Q: The target is the cyclophilin-like domain-containing protein from Sphingomonas oleivorans: MTMNIIVDGTPVKAVLEDNPTSRDFVALLPMTVQFEDFAGREKISHLAPRRLSTEGRTTDYAANVWDITYYVPWGNIAIFYKGYEPSRDLIKMGRIVSGQQALMRSGSFSARIERAD

The starting nanobody, numbered sequentially along its chain, is: QVQLVESGGGSVQAGGSLRLSCAASGSTSSIETMAWFRQAPGKGREGVAVISDRTYVLDAVKGRFTISQDNAKNTLYLQMNSLKPEDTAMYYCAAVLYDDDVSGSGTDDYYKYWGQGTQVTVSS

The predicted pose of the binder on its target:
């Protein structure tokens, strides 16, 4: 599964895992979301009131740089641009494969997310 | 099994402060994550703040509400400052344990344990 995150017309390309969380997310597409910076390490977007499946959640997953994840306790998307320590609260949804520089904007920004495959 | 009891709710005028407490009892050494939720009349339940390996707070209350935890006493707190009429709601404490099987849980049942709630009413 592949998707585009479009920031001011610039596509950021991502490949998604085939898991229950990613399938739930793809079922919501296309959508427009707000991203904001969190802790100088990740870009987050709140999905509330929508929540994704947590089936298949594993322990001790450590997010790699440019992983796309779901943070279960709050129900938000988190895209890491710095590494993160192991957490049972994150589910890997996929990763950015190109165009990631478009996400490195200061402040809050809007993006369109749509299926690409 | 854990039991959660909220306290500290009440009525205040706009601009006032309240501090909510949630006392956990039972298998409290197994608690992984605790959070505050609220539900206003005629609205769905919404997350207010969560504390785990990170802290998240609802955008509408950022800078006004602070979540904290006393691990020795297994007590969760919500410090609520600069209260507004739109903060009027029933406030709930919620928890999940390390031993809970969350693999295979649906999207709306991650938190397994809930208190009965404490009312917060903010008048103009």
């Amino acid at each position: 599964m592949t998707m585009n995150i479009i920031v001011d017309g610039t596509p950021v390309k991502a490949v998604l895992e085939d898991n229950p969380t990613s399938r739930d997310f793809v079922a919501l597409l296309p959508m427009t979301v707000q991203f904001e910076d969190f802790a100088g390490r990740e870009k987050i977007s709140h999905l509330a009131p929508r929540r994704l499946s947590t089936e298949g959640r594993t322990t001790d997953y450590a997010a790699n740089v440019w992983d796309i994840t779901y943070y279960v306790p709050w129900g938000n998307i988190a895209i890491f641009y710095k590494g993160y320590e192991p957490s049972r609260d994150l589910i890997k949804m996929g990763r950015i494969v190109s165009g990631q520089q478009a996400l490195m904007r200061s402040g809050s920004f809007s993006a369109r997310i749509e299926r690409a495959d | 099994q854990v039991q959660l009891v909220e306290s500290g709710g009440g009525s205040v005028q706009a601009g006032g402060s309240l501090r909510l407490s949630c006392a956990a009892s039972g298998s409290t050494s197994s608690i992984e994550t605790m959070a505050w939720f609220r539900q206003a009349p005629g609205k769905g339940r919404e997350g207010v703040a969560v504390i785990s390996d990170r802290t998240y707070v609802l955008d509408a209350v950022k800078g006004r509400f602070t979540i904290s935890q006393d691990n020795a006493k297994n007590t969760l707190y919500l410090q609520m400052n600069s209260l507004k009429p739109e903060d009027t709601a029933m406030y709930y404490c919620a928890a999940v344990l390390y031993d809970d099987d969350v693999s295979g849980s649906g999207t709306d049942d991650y938190y397994k344990y809930w208190g009965q709630g404490t009312q917060v009413t903010v008048s103009s």

A: Every structure and outcome here is predicted, and none rests on measurement.

Q: Do D53K and T55W in the nanobody's CDR2, with D100S and G104M in CDR3, do anything to binding?

A: Yes, they greatly weaken predicted binding. D53 hydrogen-bonds to the target's Y84 and S87, while the other three original residues only graze the surface. Losing those bonds may matter, but the variant has no reliable pose, and no edit can be singled out.

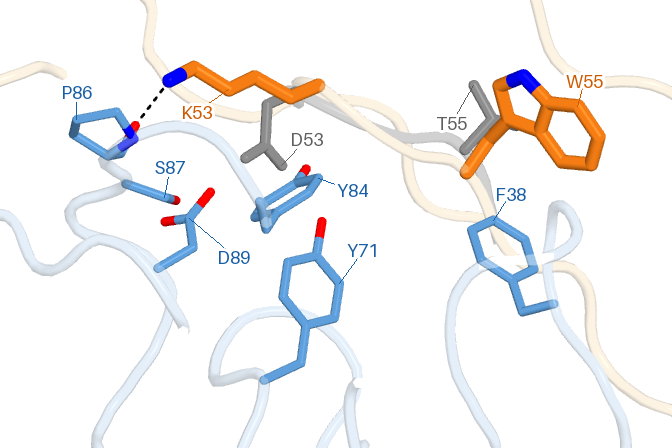
D53K and T55W near the target's F38, Y84, S87 and D89, with old side chains gray, new ones orange and target residues blue. Here and below, any dashes link polar atoms that lie close in one sampled model; the text follows the consensus of the predictions, so the two can differ.

Q: Does the T107N variant, in CDR3, hold the target more tightly?

A: Seemingly not; its predicted grip stays similar. Threonine rests against the target's R51, whereas asparagine only brushes R51 and P49. Some contacts elsewhere also disappear, with no evident cost.

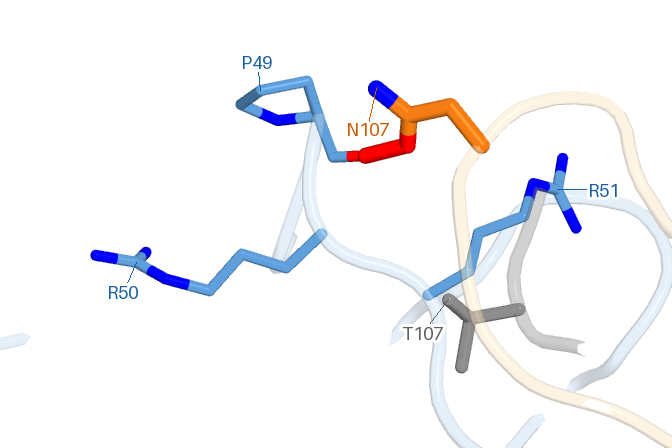
T107N near the target's P49 and R51, with the old binder laid onto the new pose.

Q: Is D53M with S103N a gain, a loss or neutral for binding?

A: A predicted loss, with no dependable pose. Methionine cannot replicate aspartate's hydrogen bonds to the target's Y84 and S87, while S103 in CDR3 only skims target residues T54 to R57. That casts suspicion on replacing D53, without isolating it.

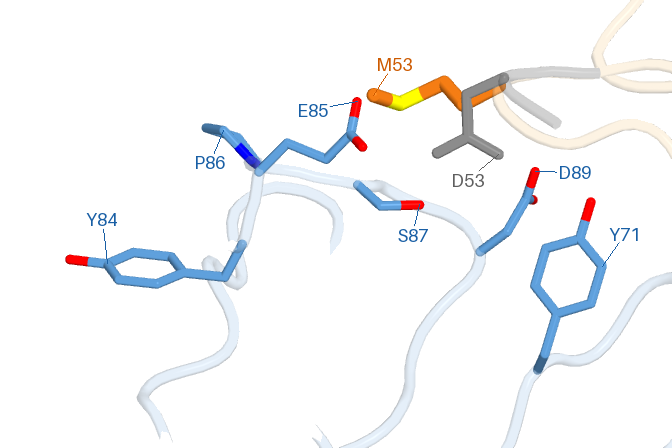
D53M near the target's Y84, S87 and D89.

Q: Does Y98D, in CDR3, affect binding at all?

A: Not really, it's predicted to be neutral. Tyrosine lies against the target's R88 and makes a backbone hydrogen bond with it. Aspartate finds no lasting contact despite its complementary charge, so this interaction appears dispensable.

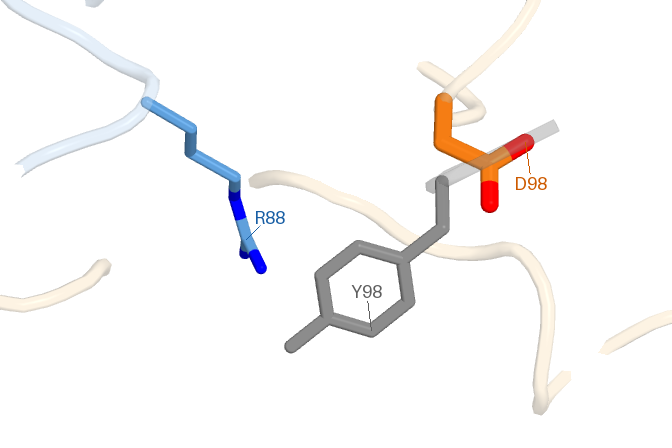
Y98D beside the target's R88.

Q: Does Y56F, in CDR2, tighten the hold?

A: Seemingly not; the modelled grip is about the same. Both rings nestle among the target's F38, I44, H46, Y71, W74 and N76. Phenylalanine loses the hydrogen bond to N76, while the binder's G104 gains a backbone bond to target T54. The ring probably matters more than its hydroxyl.

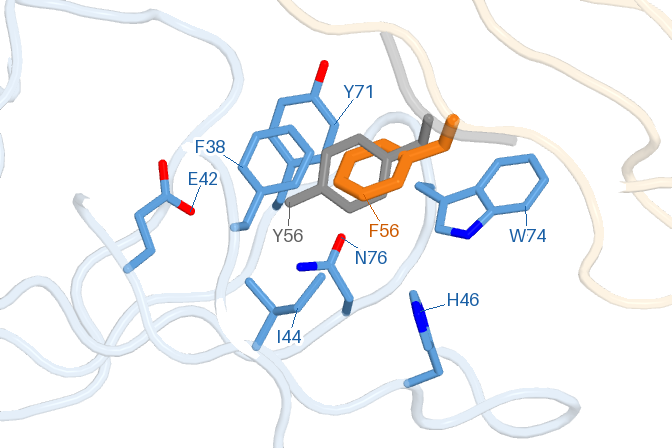
Y56F among the target's F38, I44, Y71, W74 and N76.

Q: How would you label E32K with T33S, both in CDR1?

A: A large predicted loss. E32 forms salt bridges with the target's R57 and R88, and T33 sits against its P73. Lysine reverses the charge and serine removes a methyl group, but with no trustworthy pose the cause stays open.

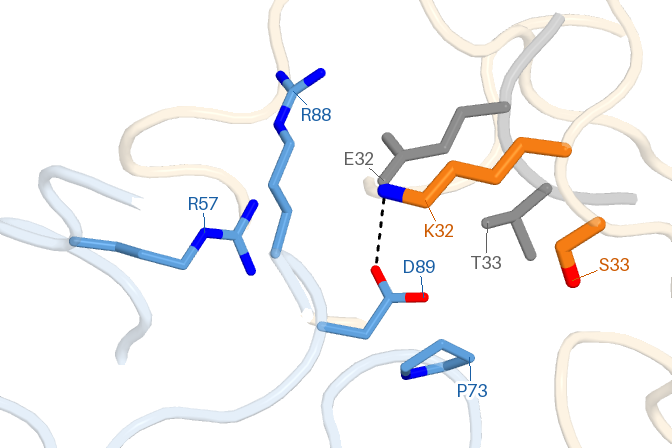
E32K and T33S near the target's R57, P73, R88 and D89.

Q: Do V57Y in CDR2 and S105G, G106D and T107D in CDR3 change binding?

A: Yes, they strengthen predicted binding, and this becomes the working design. The pose shifts. Position 105 trades a backbone hydrogen bond to the target's T54 for one with R51, and D106 settles against target P49. Where threonine merely leaned on R51, D107 forms a salt bridge and also pairs backbones with P49. Y57, like valine, scarcely reaches target W74. Elsewhere, the binder's D53 switches a hydrogen bond from target Y84 to Y71, and E32 loses its bridge to R88. The new CDR3 attachment plausibly drives the gain, though no edit is isolated.

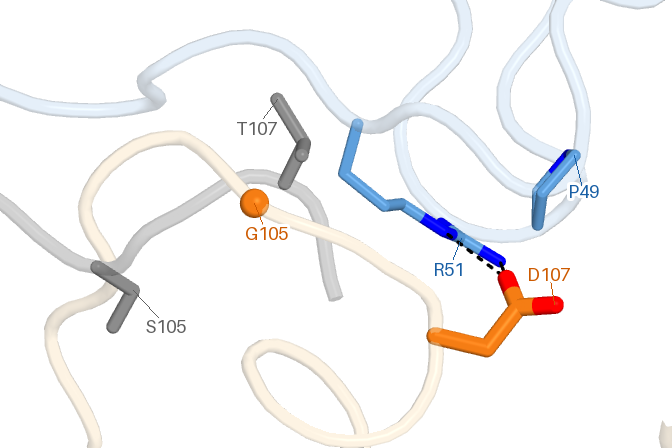
T107D and S105G beside the target's P49 and R51, with the old binder laid onto the new pose.

Q: Does E32R make that design hold on more tightly?

A: Seemingly yes, by prediction, and it joins the working design. Glutamate bridges to the target's R57 but sits near the like-charged D89. Arginine bridges to D89 instead, while lying near the positive R57 and R88. The trade apparently pays in this pose. The earlier lysine came with another edit and a different CDR3, so it sets no general rule against positive charge.

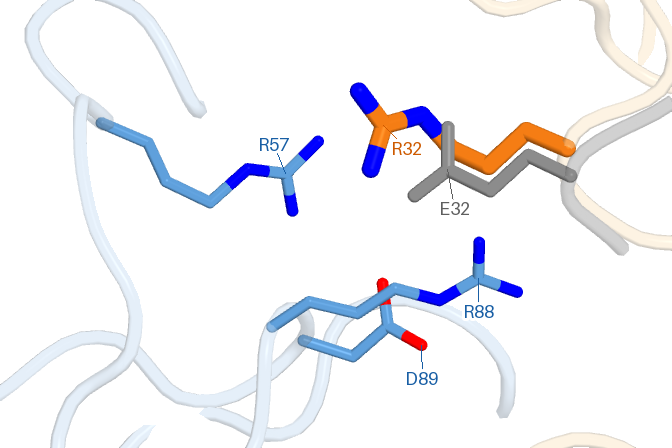
E32R among the target's R57, R88 and D89.

Q: Gain, loss or neutral for G105S with D107N?

A: A large predicted loss, with no credible pose. G105 pairs backbones with the target's R51, while D107 pairs with P49 and bridges to R51. Asparagine removes the charge, and serine may restrict a bend that glycine allows. Both residues were tolerated in the earlier loop, so context seems important.

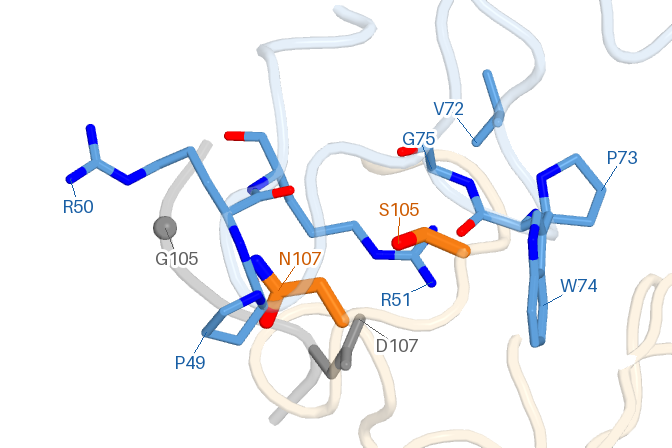
G105S and D107N near the target's P49 and R51, with the variant laid onto the earlier design's pose.

Q: Do V102Q, G104R, G105H and D106P, all in CDR3, do anything to binding?

A: Yes, predicted binding weakens sharply. Q102 gains a hydrogen bond to the backbone of target R57, and R104, like glycine, makes only glancing contact. H105 loses the backbone bond to target R51, which P106 picks up as it moves from P49 to D24. The binder's unedited D107 loses its bonds to both P49 and R51, which may outweigh the new contacts.

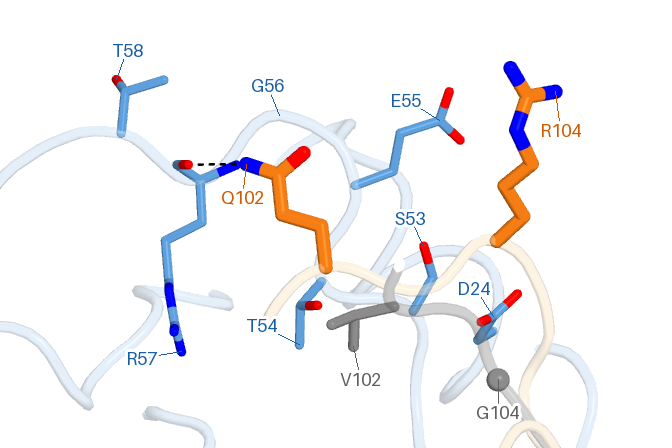
V102Q and G104R near the target's S53, T54, E55 and R57.

Q: Does a variant with T33I, Y57F, Y98E and G105Q grip more tightly?

A: Seemingly not; its predicted grip loosens. I33 keeps contact with the target's P73, F57 stays marginal to W74, and E98 replaces tyrosine's contacts with R88 by a salt bridge. But Q105 loses the backbone bond to target R51, and the binder's D106 and D107 lose links to P49. Replacing glycine may again disturb the loop.

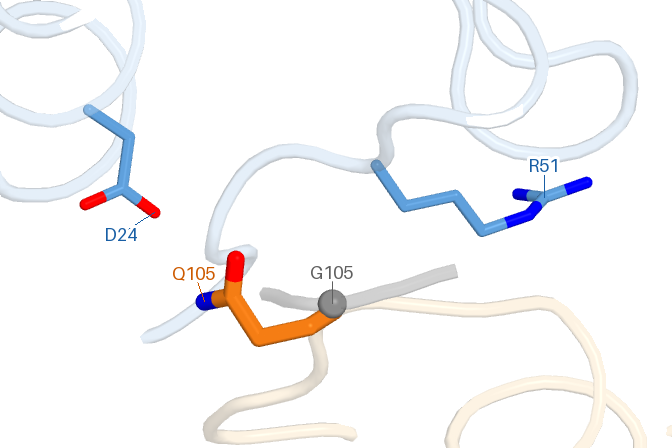
G105Q near the target's D24 and R51.

Q: Which label fits Y56F with V102D?

A: A predicted gain, and both enter the working design. F56 retains the target's F38, I44, Y71 and W74, giving up N76. Valine at 102 hardly meets the target, whereas D102 makes backbone hydrogen bonds with its S53 and T54. Since Y56F alone was neutral, V102D is the likelier contributor, though that comparison used an earlier design.

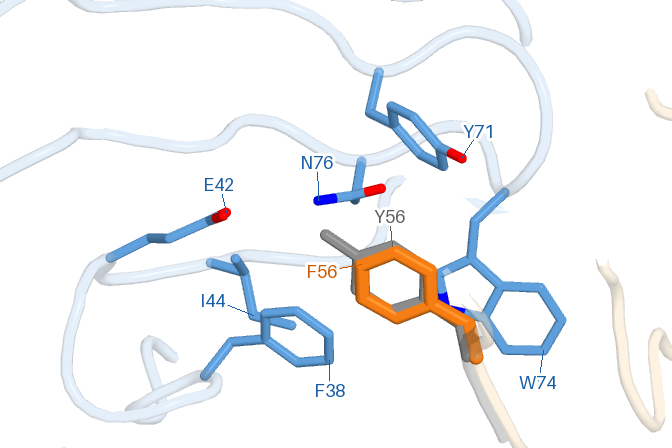
Y56F among the target's F38, I44, Y71 and W74.

Q: Does V50I, in CDR2, make any difference?

A: Yes, it weakens predicted binding. Both side chains press against the target's P73 and W74, and the binder's D53 even gains contact with Y71. The contacts don't explain the loss; the extra carbon may crowd a snug site.

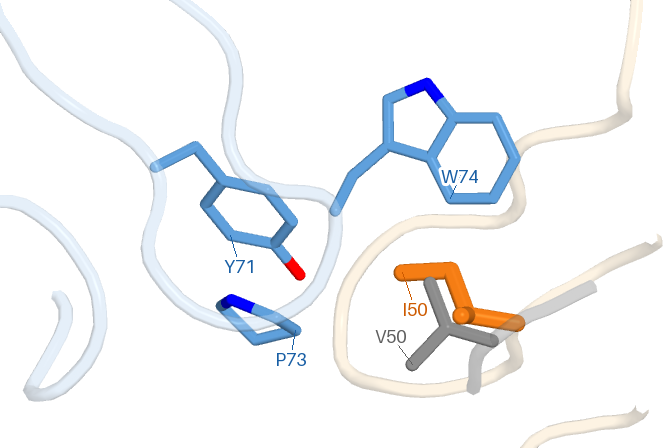
V50I beside the target's P73 and W74.

Q: Do R32S, V50W, F56R and D102Y give a tighter hold?

A: Seemingly not; the modelled grip loosens greatly and the pose shifts. S32 swaps the bridge to target D89 for a hydrogen bond to R57, and W50 loses P73. R56 touches the target's H46 and W74 but abandons F38, I44 and Y71, a greasy patch ill suited to charge. Y102 loses the bonds to target S53 and T54. Any of these could contribute.

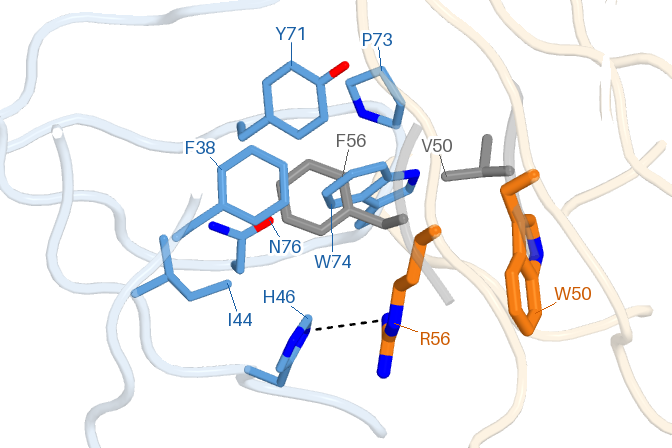
F56R and V50W near the target's F38, I44, Y71, P73 and W74.

Q: How would you label R32E, Y98D, D106W and D107I together?

A: A large predicted loss. E32 regains bridges to the target's R57 and R88 but faces D89 with like charge, and D98 lets go of R88. W106 lies against target P49 and R50. I107 keeps the P49 backbone bond and touches R51 and W74, but cannot form a salt bridge. Added nonpolar contact apparently fails to offset the combined losses.

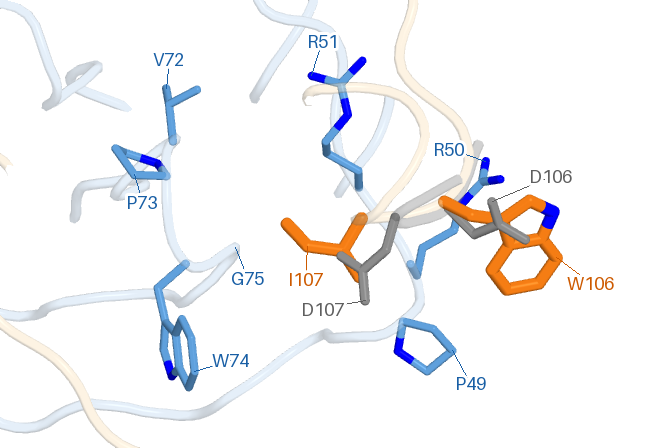
D107I and D106W near the target's P49, R50, R51 and W74.

Q: Which design is best overall?

A: The one carrying E32R, Y56F, V57Y, V102D, S105G, G106D and T107D. It has a confidently modelled interface and is predicted to bind far better than the start: QVQLVESGGGSVQAGGSLRLSCAASGSTSSIRTMAWFRQAPGKGREGVAVISDRTFYLDAVKGRFTISQDNAKNTLYLQMNSLKPEDTAMYYCAAVLYDDDDSGGDDDDYYKYWGQGTQVTVSS

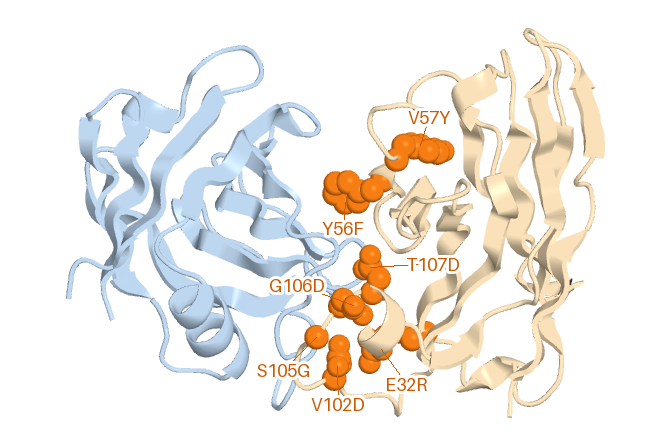
The whole final complex, with the target pale blue, the binder pale orange and side chains that differ from the start as orange spheres.

Q: What does this target want from a binder?

A: The predictions favor an aromatic ring at binder position 56, hydroxyl optional, against the target's F38, I44, Y71 and W74, with a compact valine at 50 against P73 and W74. They favor arginine at 32 facing target D89 in this pose. The retained S52, D53 and R54 supply polar links to the target's D89, Y71, S87 and E42.

In CDR3, they favor D102 along the target's S53 and T54, and G105, D106 and D107 along its P49 and R51, combining backbone hydrogen bonds with a salt bridge. Position 98 seems less demanding.

They argue against enlarging V50. On evidence from combined edits only, they also disfavor replacing D53, putting charge at 56, or giving up G105 or the charge at 107 once that loop is in place.